Side-chain changes in a nanobody designed against LfgN

The target is LfgN from Photobacterium: MSQKSISIIKRFIQDIHNDLSDYQQLYQLLKVQHYNMLHRNGDKLTAMAEPHQHLLQQLQLRAEQRTRLLNQLGMDSSPDSINRLIAALPSQYRHPVSGKWQKLKELVHTCMAQNERNSRLLMMQQDILTQVLHPDNDATYQPA

The starting nanobody, numbered sequentially rather than by an antibody scheme: EVQLVESGGGLVQAGGSLRLSCVASGITIRGRIMAWYRQPPGNERDWVATILPRGTIYADSVKGRFTVSRDNAKNTLYLQMNSLEPEDTATYYCWDEPYNIWGQGTLVTVSS

Predicted structure:
Amino acid sequence: MSQKSISIIKRFIQDIHNDLSDYQQLYQLLKVQHYNMLHRNGDKLTAMAEPHQHLLQQLQLRAEQRTRLLNQLGMDSSPDSINRLIAALPSQYRHPVSGKWQKLKELVHTCMAQNERNSRLLMMQQDILTQVLHPDNDATYQPA
Amino acid sequence: EVQLVESGGGLVQAGGSLRLSCVASGITIRGRIMAWYRQPPGNERDWVATILPRGTIYADSVKGRFTVSRDNAKNTLYLQMNSLEPEDTATYYCWDEPYNIWGQGTLVTVSS
């Protein structure tokens, strides 16, 4: 294994650790967002928007960086490619990294489910608020 | 068992300062979203401040006067309250917000 390949693998492992931390933070934010949507705490939801967007931007940048790292090894970022990379790790890393990768996949799915619940709730509340807050707003004036 | 215990409340004159503490047991507060809420006499609980893993957010009514912080070594959340006004009179609660765990509250009375 080349020195360059070892360096890329170490960064890949660090990315899994960083993603675990950041996705746990995202889950907490999504739960807090859900609660405040249910209780219509608009000021708090507005105050949360910037920290939320910053975390999403960090996750997006890390995913792009991970794709670039895998491309340097001649691999794509598909789940199958990542599983092959983990299976090819030295034995001391293989089991710990595989466990963290599985935990990360579960956490991502949990975040996706919570985000979908939040999105449905927001859409329902926006429809009600539009009717209440703009009683003189008729359908012929609204954009298509 | 998770417990949050607030302390540091009391009587203070308008313009004064007070620091509230919330000691957590059964959980580690490092990296956890925690909040301060307050309940004025005869009213519902109002949001005061939230500490995030990276950063803090405040209700408009307390911005610039209140600061939330944590001491991870003592597993303690703080609320520093400066330039207190009579409208700040309330029972103050800390909250492990994502998991819906509340403390018992500490009373703050601001006299004119």

None of these binders has been made or tested; every structure and binding effect is a prediction.

Is G31→D/P53→E/E97→Y/P98→Q in the starting nanobody likely to harm binding?

Result: Yes, it is predicted to be very harmful, and the starting design remains the incumbent. In that design, binder G31 and P98 form backbone hydrogen bonds with target Q28 and K31, and P53 rests against target Q25. Binder E97 touches target V32, hydrogen-bonds to N36 and forms a salt bridge with K44. The mutant cannot be placed reliably on the target, and no single change can be blamed.

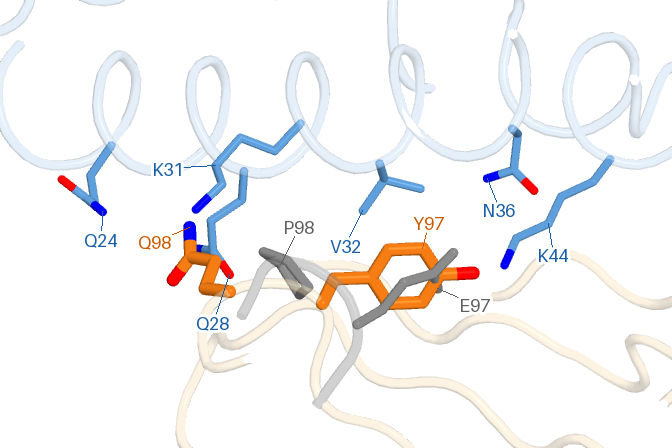
E97→Y and P98→Q are laid onto the earlier pose near target Q28, K31, V32, N36 and K44, with old side chains gray, new ones orange and target residues blue. Dashes in these pictures mark polar contacts in a single prediction; only those that persist from model to model count as bonds in the text.

Is the effect of E97→F on predicted affinity positive, negative or null?

Result: Strongly negative in the model, so the incumbent stays. This lone change in the CDR3 loop leaves no credible bound arrangement. Phenylalanine could in principle cover target V32, but it cannot replace glutamate's salt bridge to K44 or hydrogen bond to N36, which suggests that those polar links matter.

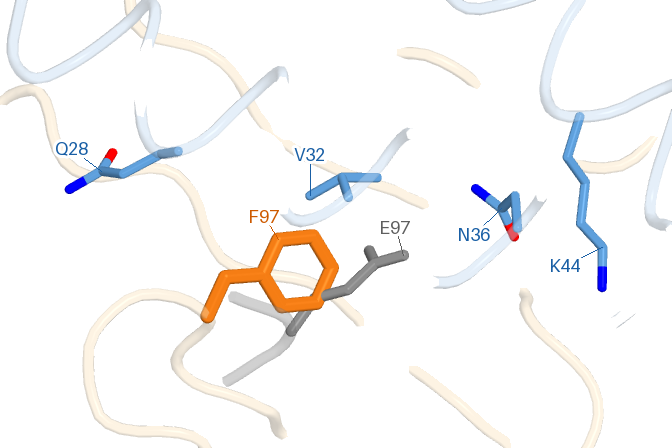
E97→F is shown with target Q28, V32, N36 and K44.

Judge the I57→V mutant: does predicted binding drop?

Result: No, it is predicted to climb, and this mutant becomes the incumbent. In CDR2, isoleucine lies against target A47 and M48, whereas valine, one carbon smaller, meets A47 and P51. Nearby, binder T50 trades its hydrogen bond to target K44 for contact with M48, and binder L52 reaches target L29. The smaller side chain may let the loop settle more closely on this nonpolar patch.

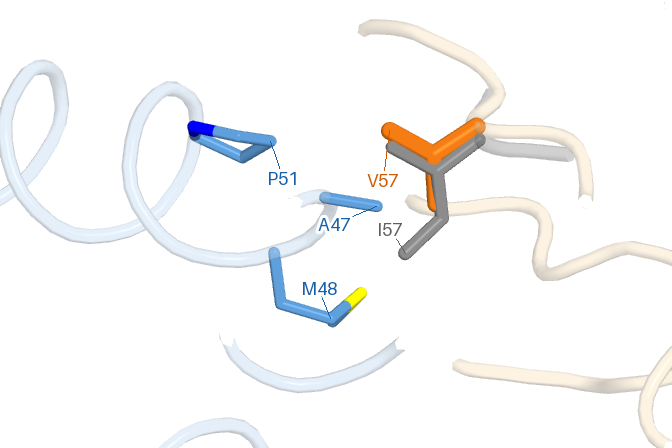
I57→V is shown with target A47, M48 and P51.

Is P98→V likely to harm binding?

Result: Yes, a large loss is expected, and the change is dropped. The CDR3 proline sits against target Q28 and V32. With valine, the nanobody docks differently, and the new residue only grazes target R84. Proline's rigid ring may help shape the loop in this particular sequence, though the contacts do not establish why the pose shifts.

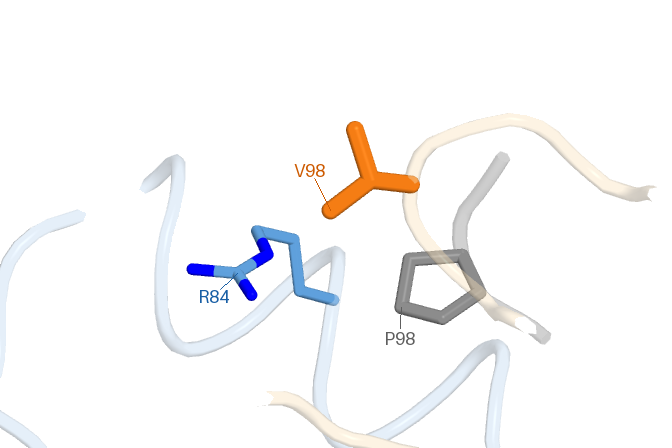
P98→V is shown near target R84, with the old binder laid onto the new pose.

Is the effect of R32→N/T50→I/L52→V/R54→Y on predicted affinity positive, negative or null?

Result: The computed effect is strongly negative, and the incumbent stands. Beforehand, binder T50 touches target M48 and binder L52 touches target L29 and P51, while neither arginine has much contact in that model. The mutant finds no dependable pose. Disturbed CDR2 packing is one plausible cause, but the four changes cannot be separated.

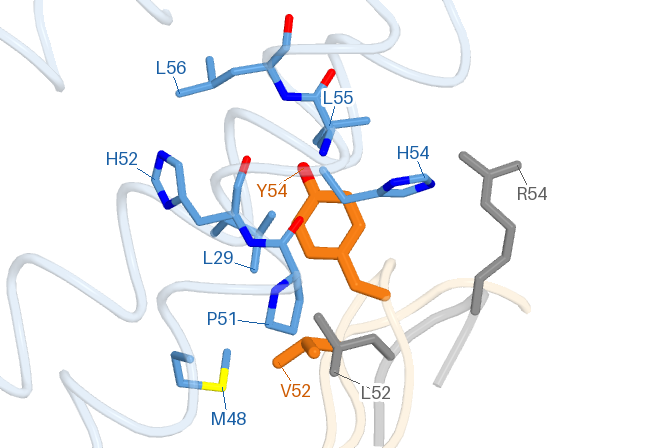
R54→Y and L52→V are laid onto the earlier pose near target L29, M48, P51 and L55.

Judge the P53→R/W95→F mutant: does predicted binding drop?

Result: No, modelled binding climbs, and both changes join V57 in the incumbent. In CDR2, arginine keeps proline's contact with target Q25 and adds a salt bridge to D22. In CDR3, phenylalanine lies against target Y35, as tryptophan does. Binder G31 moves its backbone hydrogen bond from target Q28 to Q25, binder I33 also reaches Q25, and T50 regains its bond to target K44, although L52 loses target L29. The new charge pair may help, but neither change is tried alone.

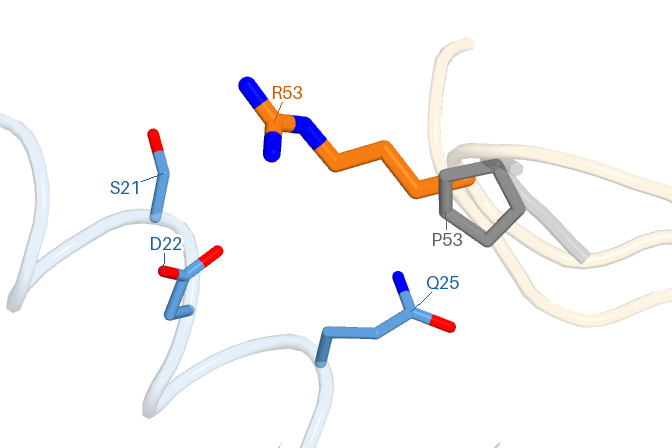
P53→R is shown with target S21, D22 and Q25.

Is R32→L/I33→V/R53→I/F95→Y likely to harm binding?

Result: Yes, it is predicted to be harmful, so the incumbent is kept. In CDR1, I33 nestles among target Q25, Q28, L29 and V32; the shorter valine keeps only Q28, including the backbone hydrogen bond. Isoleucine at 53 still touches target Q25 but cannot pair with D22. Tyrosine at 95 only skims target Y35, and position 32 remains marginal. Binder P98 and N100 also lose target V32 and Y35, respectively, so the decline probably reflects a generally thinner interface.

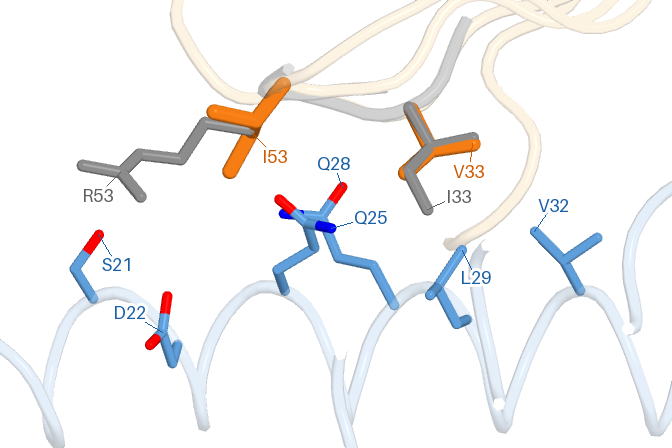
I33→V and R53→I are shown with target D22, Q25, Q28, L29 and V32.

Is the effect of G31→Q/P98→Y on predicted affinity positive, negative or null?

Result: About null in the model, and the incumbent stays. Glutamine at 31 loses glycine's backbone hydrogen bond to target Q25 and only brushes Q28. Tyrosine at 98 keeps proline's contacts with target Q28 and K31, exchanges V32 for Y27 and adds a backbone hydrogen bond to K31. Binder T50 loses its bond to target K44. The gains and losses may cancel.

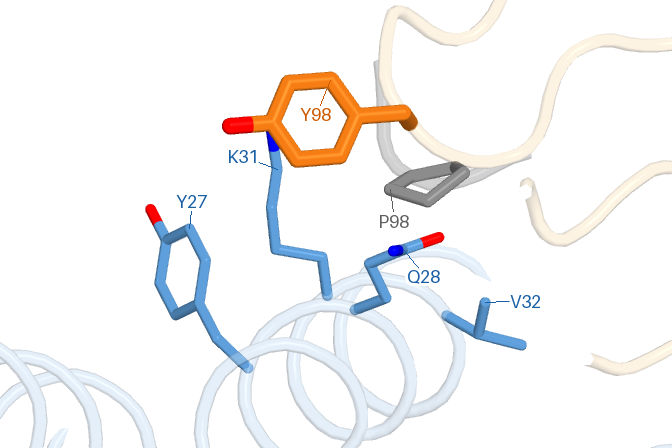
P98→Y is shown with target Y27, Q28, K31 and V32.

Judge the G31→W/P98→L/Y99→I/N100→S mutant: does predicted binding drop?

Result: Yes, it is predicted to drop steeply, and none of the changes is kept. Tryptophan at 31 hardly meets target Q25, where glycine forms a backbone hydrogen bond. Leucine at 98 retains target Q28 but not K31 or V32. Isoleucine at 99 loses a faint touch on target Y27, and serine at 100 loses asparagine's contact with target Y35. Loosening CDR1 and CDR3 together may explain the fall.

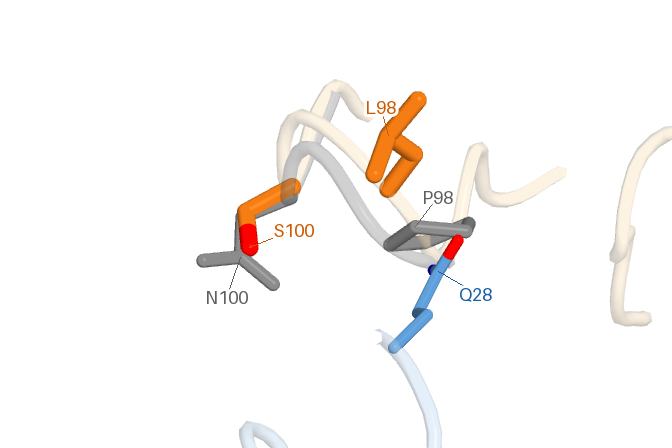
P98→L and N100→S are shown with target Q28, with the old binder laid onto the new pose.

Is I33→L/A35→P likely to harm binding?

Result: Yes, severe harm is predicted, and the incumbent remains. Binder I33 spans the target helix from Q25 to V32, while A35 just grazes target K44. The mutant has no convincing docked position. Leucine branches differently from isoleucine, and proline removes a backbone NH that a beta strand would normally use, so the trouble could lie in either the fit or the fold.

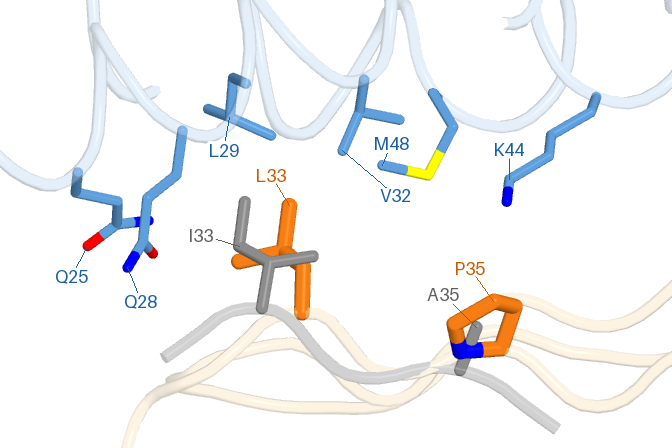
I33→L and A35→P are shown with target Q25, Q28, L29, V32, K44 and M48.

Is the effect of R32→F/I33→S/P98→K/N100→D on predicted affinity positive, negative or null?

Result: The prediction is strongly negative, leaving the incumbent in place. No trustworthy pose emerges. Small, polar serine is probably a poor substitute for I33 against target L29 and V32, and lysine at 98 would put a positive charge beside target K31. The changes at binder N100, which touches target Y35, and at the peripheral R32 may also contribute.

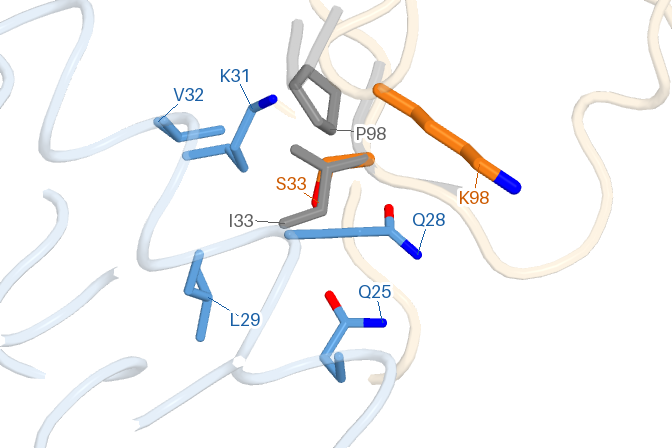
I33→S and P98→K are laid onto the earlier pose near target Q25, Q28, L29, K31 and V32.

Judge the R30→S/R53→Q/P98→V/Y99→K mutant: does predicted binding drop?

Result: No, it is expected to climb, and all four changes enter the incumbent. Glutamine at 53 gives up the salt bridge to target D22, but its amide hydrogen-bonds to S21 and Q25 while it stays against Q25. Valine at 98 keeps only target Q28, lysine at 99 loses a slight touch on target Y27, and position 30 has no lasting contact before or after. Binder T50 loses its bond to target K44. The new hydrogen bonds may help, but the contacts do not fully explain the gain. P98→V, very damaging alone in an earlier incumbent, evidently depends on the surrounding sequence.

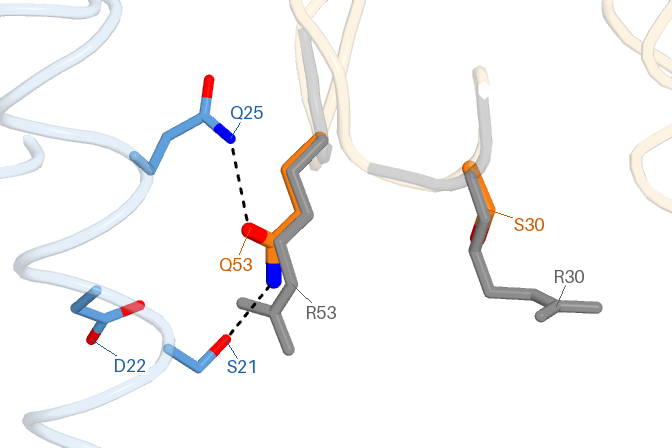
R53→Q and R30→S are shown with target S21, D22 and Q25.

Is G31→D/E97→F likely to harm binding?

Result: Yes, the modelled loss is large, and the incumbent holds. The changes replace the glycine bonded to target Q25 and the glutamate that touches target V32 and pairs with K44. As with the other aromatic replacements of E97, no reliable complex results. Since E97→F is very damaging alone, it may be sufficient here, leaving the effect of G31→D unknown.

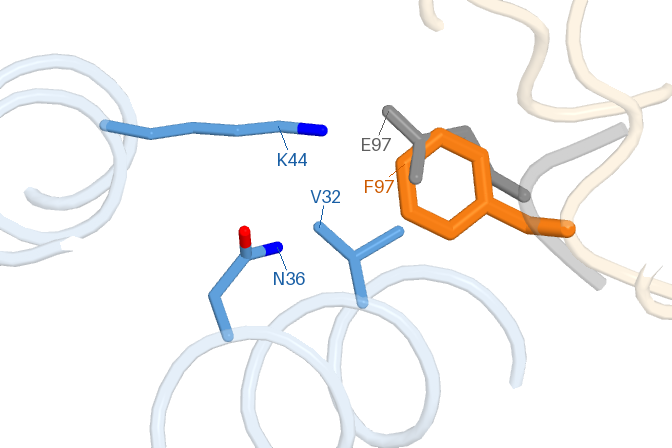
E97→F is laid onto the earlier pose near target V32, N36 and K44.

Is the effect of T50→V/F95→T on predicted affinity positive, negative or null?

Result: Strongly negative by prediction, so neither change is kept. Valine at 50 resembles threonine in shape and still touches target M48. Threonine at 95, however, loses phenylalanine's contact with target Y35. Binder N100, I33 and V57 also lose target Y35, Q25 and M48, respectively, although G31 gains a backbone hydrogen bond to target Q28. The missing ring seems the likelier cause, but it is not isolated.

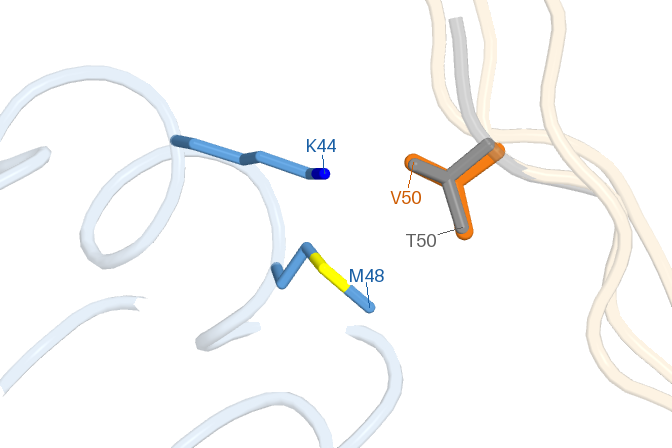
T50→V is shown with target K44 and M48.

Judge the I33→P/V98→P mutant: does predicted binding drop?

Result: Yes, computed binding drops, and the incumbent is unchanged. Proline at 33 has no backbone NH to donate, and it loses both the hydrogen bond to target Q28 and isoleucine's broad packing, leaving only a faint touch on Q28. The restored proline at 98 leaves target Q28 and merely brushes K31. Binder G31 loses its bond to target Q25. New contacts from binder L52 to target L29 and M48, and from V57 to target P51, apparently do not compensate.

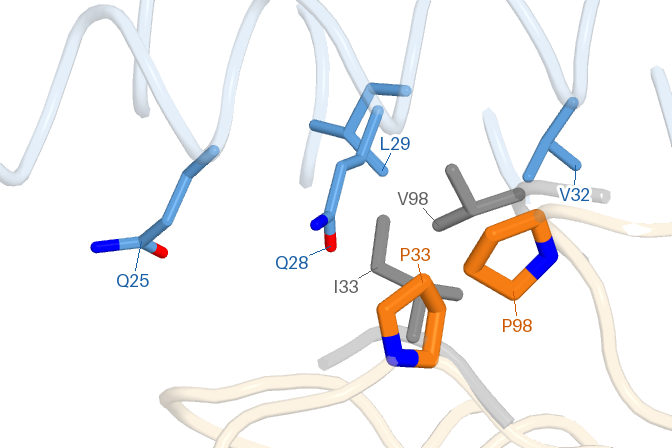
I33→P and V98→P are shown with target Q25, Q28, L29 and V32.

The best design overall carries R30→S/P53→Q/I57→V/W95→F/P98→V/Y99→K, has a confidently modelled interface and is predicted to be far better than the start: EVQLVESGGGLVQAGGSLRLSCVASGITISGRIMAWYRQPPGNERDWVATILQRGTVYADSVKGRFTVSRDNAKNTLYLQMNSLEPEDTATYYCFDEVKNIWGQGTLVTVSS

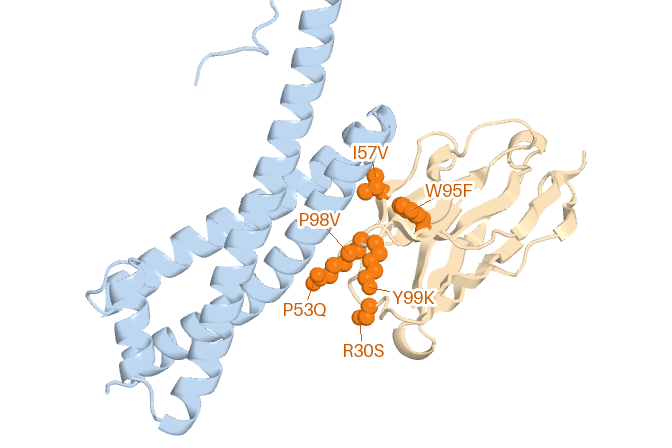
The whole final complex is shown with the target pale blue, the binder pale orange and the side chains that differ from the start as orange spheres.

Against LfgN, the predictions favor glutamate at binder position 97 to pair with target K44, isoleucine at 33 to cover target Q25, Q28, L29 and V32, and phenylalanine or tryptophan at 95 against target Y35, which binder N100 also touches. Of these, only E97 is supported by a single change. They also favor compact valine at 57, which works with binder T50 and L52 to cover target A47, M48 and P51. At 53, the improved designs carry glutamine or arginine, polar side chains that reach target S21, D22 or Q25. In the best design, binder G31 bonds to target Q25, R54 pairs with target D22, and framework Y37 and W47 meet target K44.

The predictions argue against aromatic residues at 97 and, less directly, against replacing I33, removing the ring at 95 or putting proline at 35. Position 98 can hold proline, valine or tyrosine in suitable company, so a change there needs judging within the whole sequence.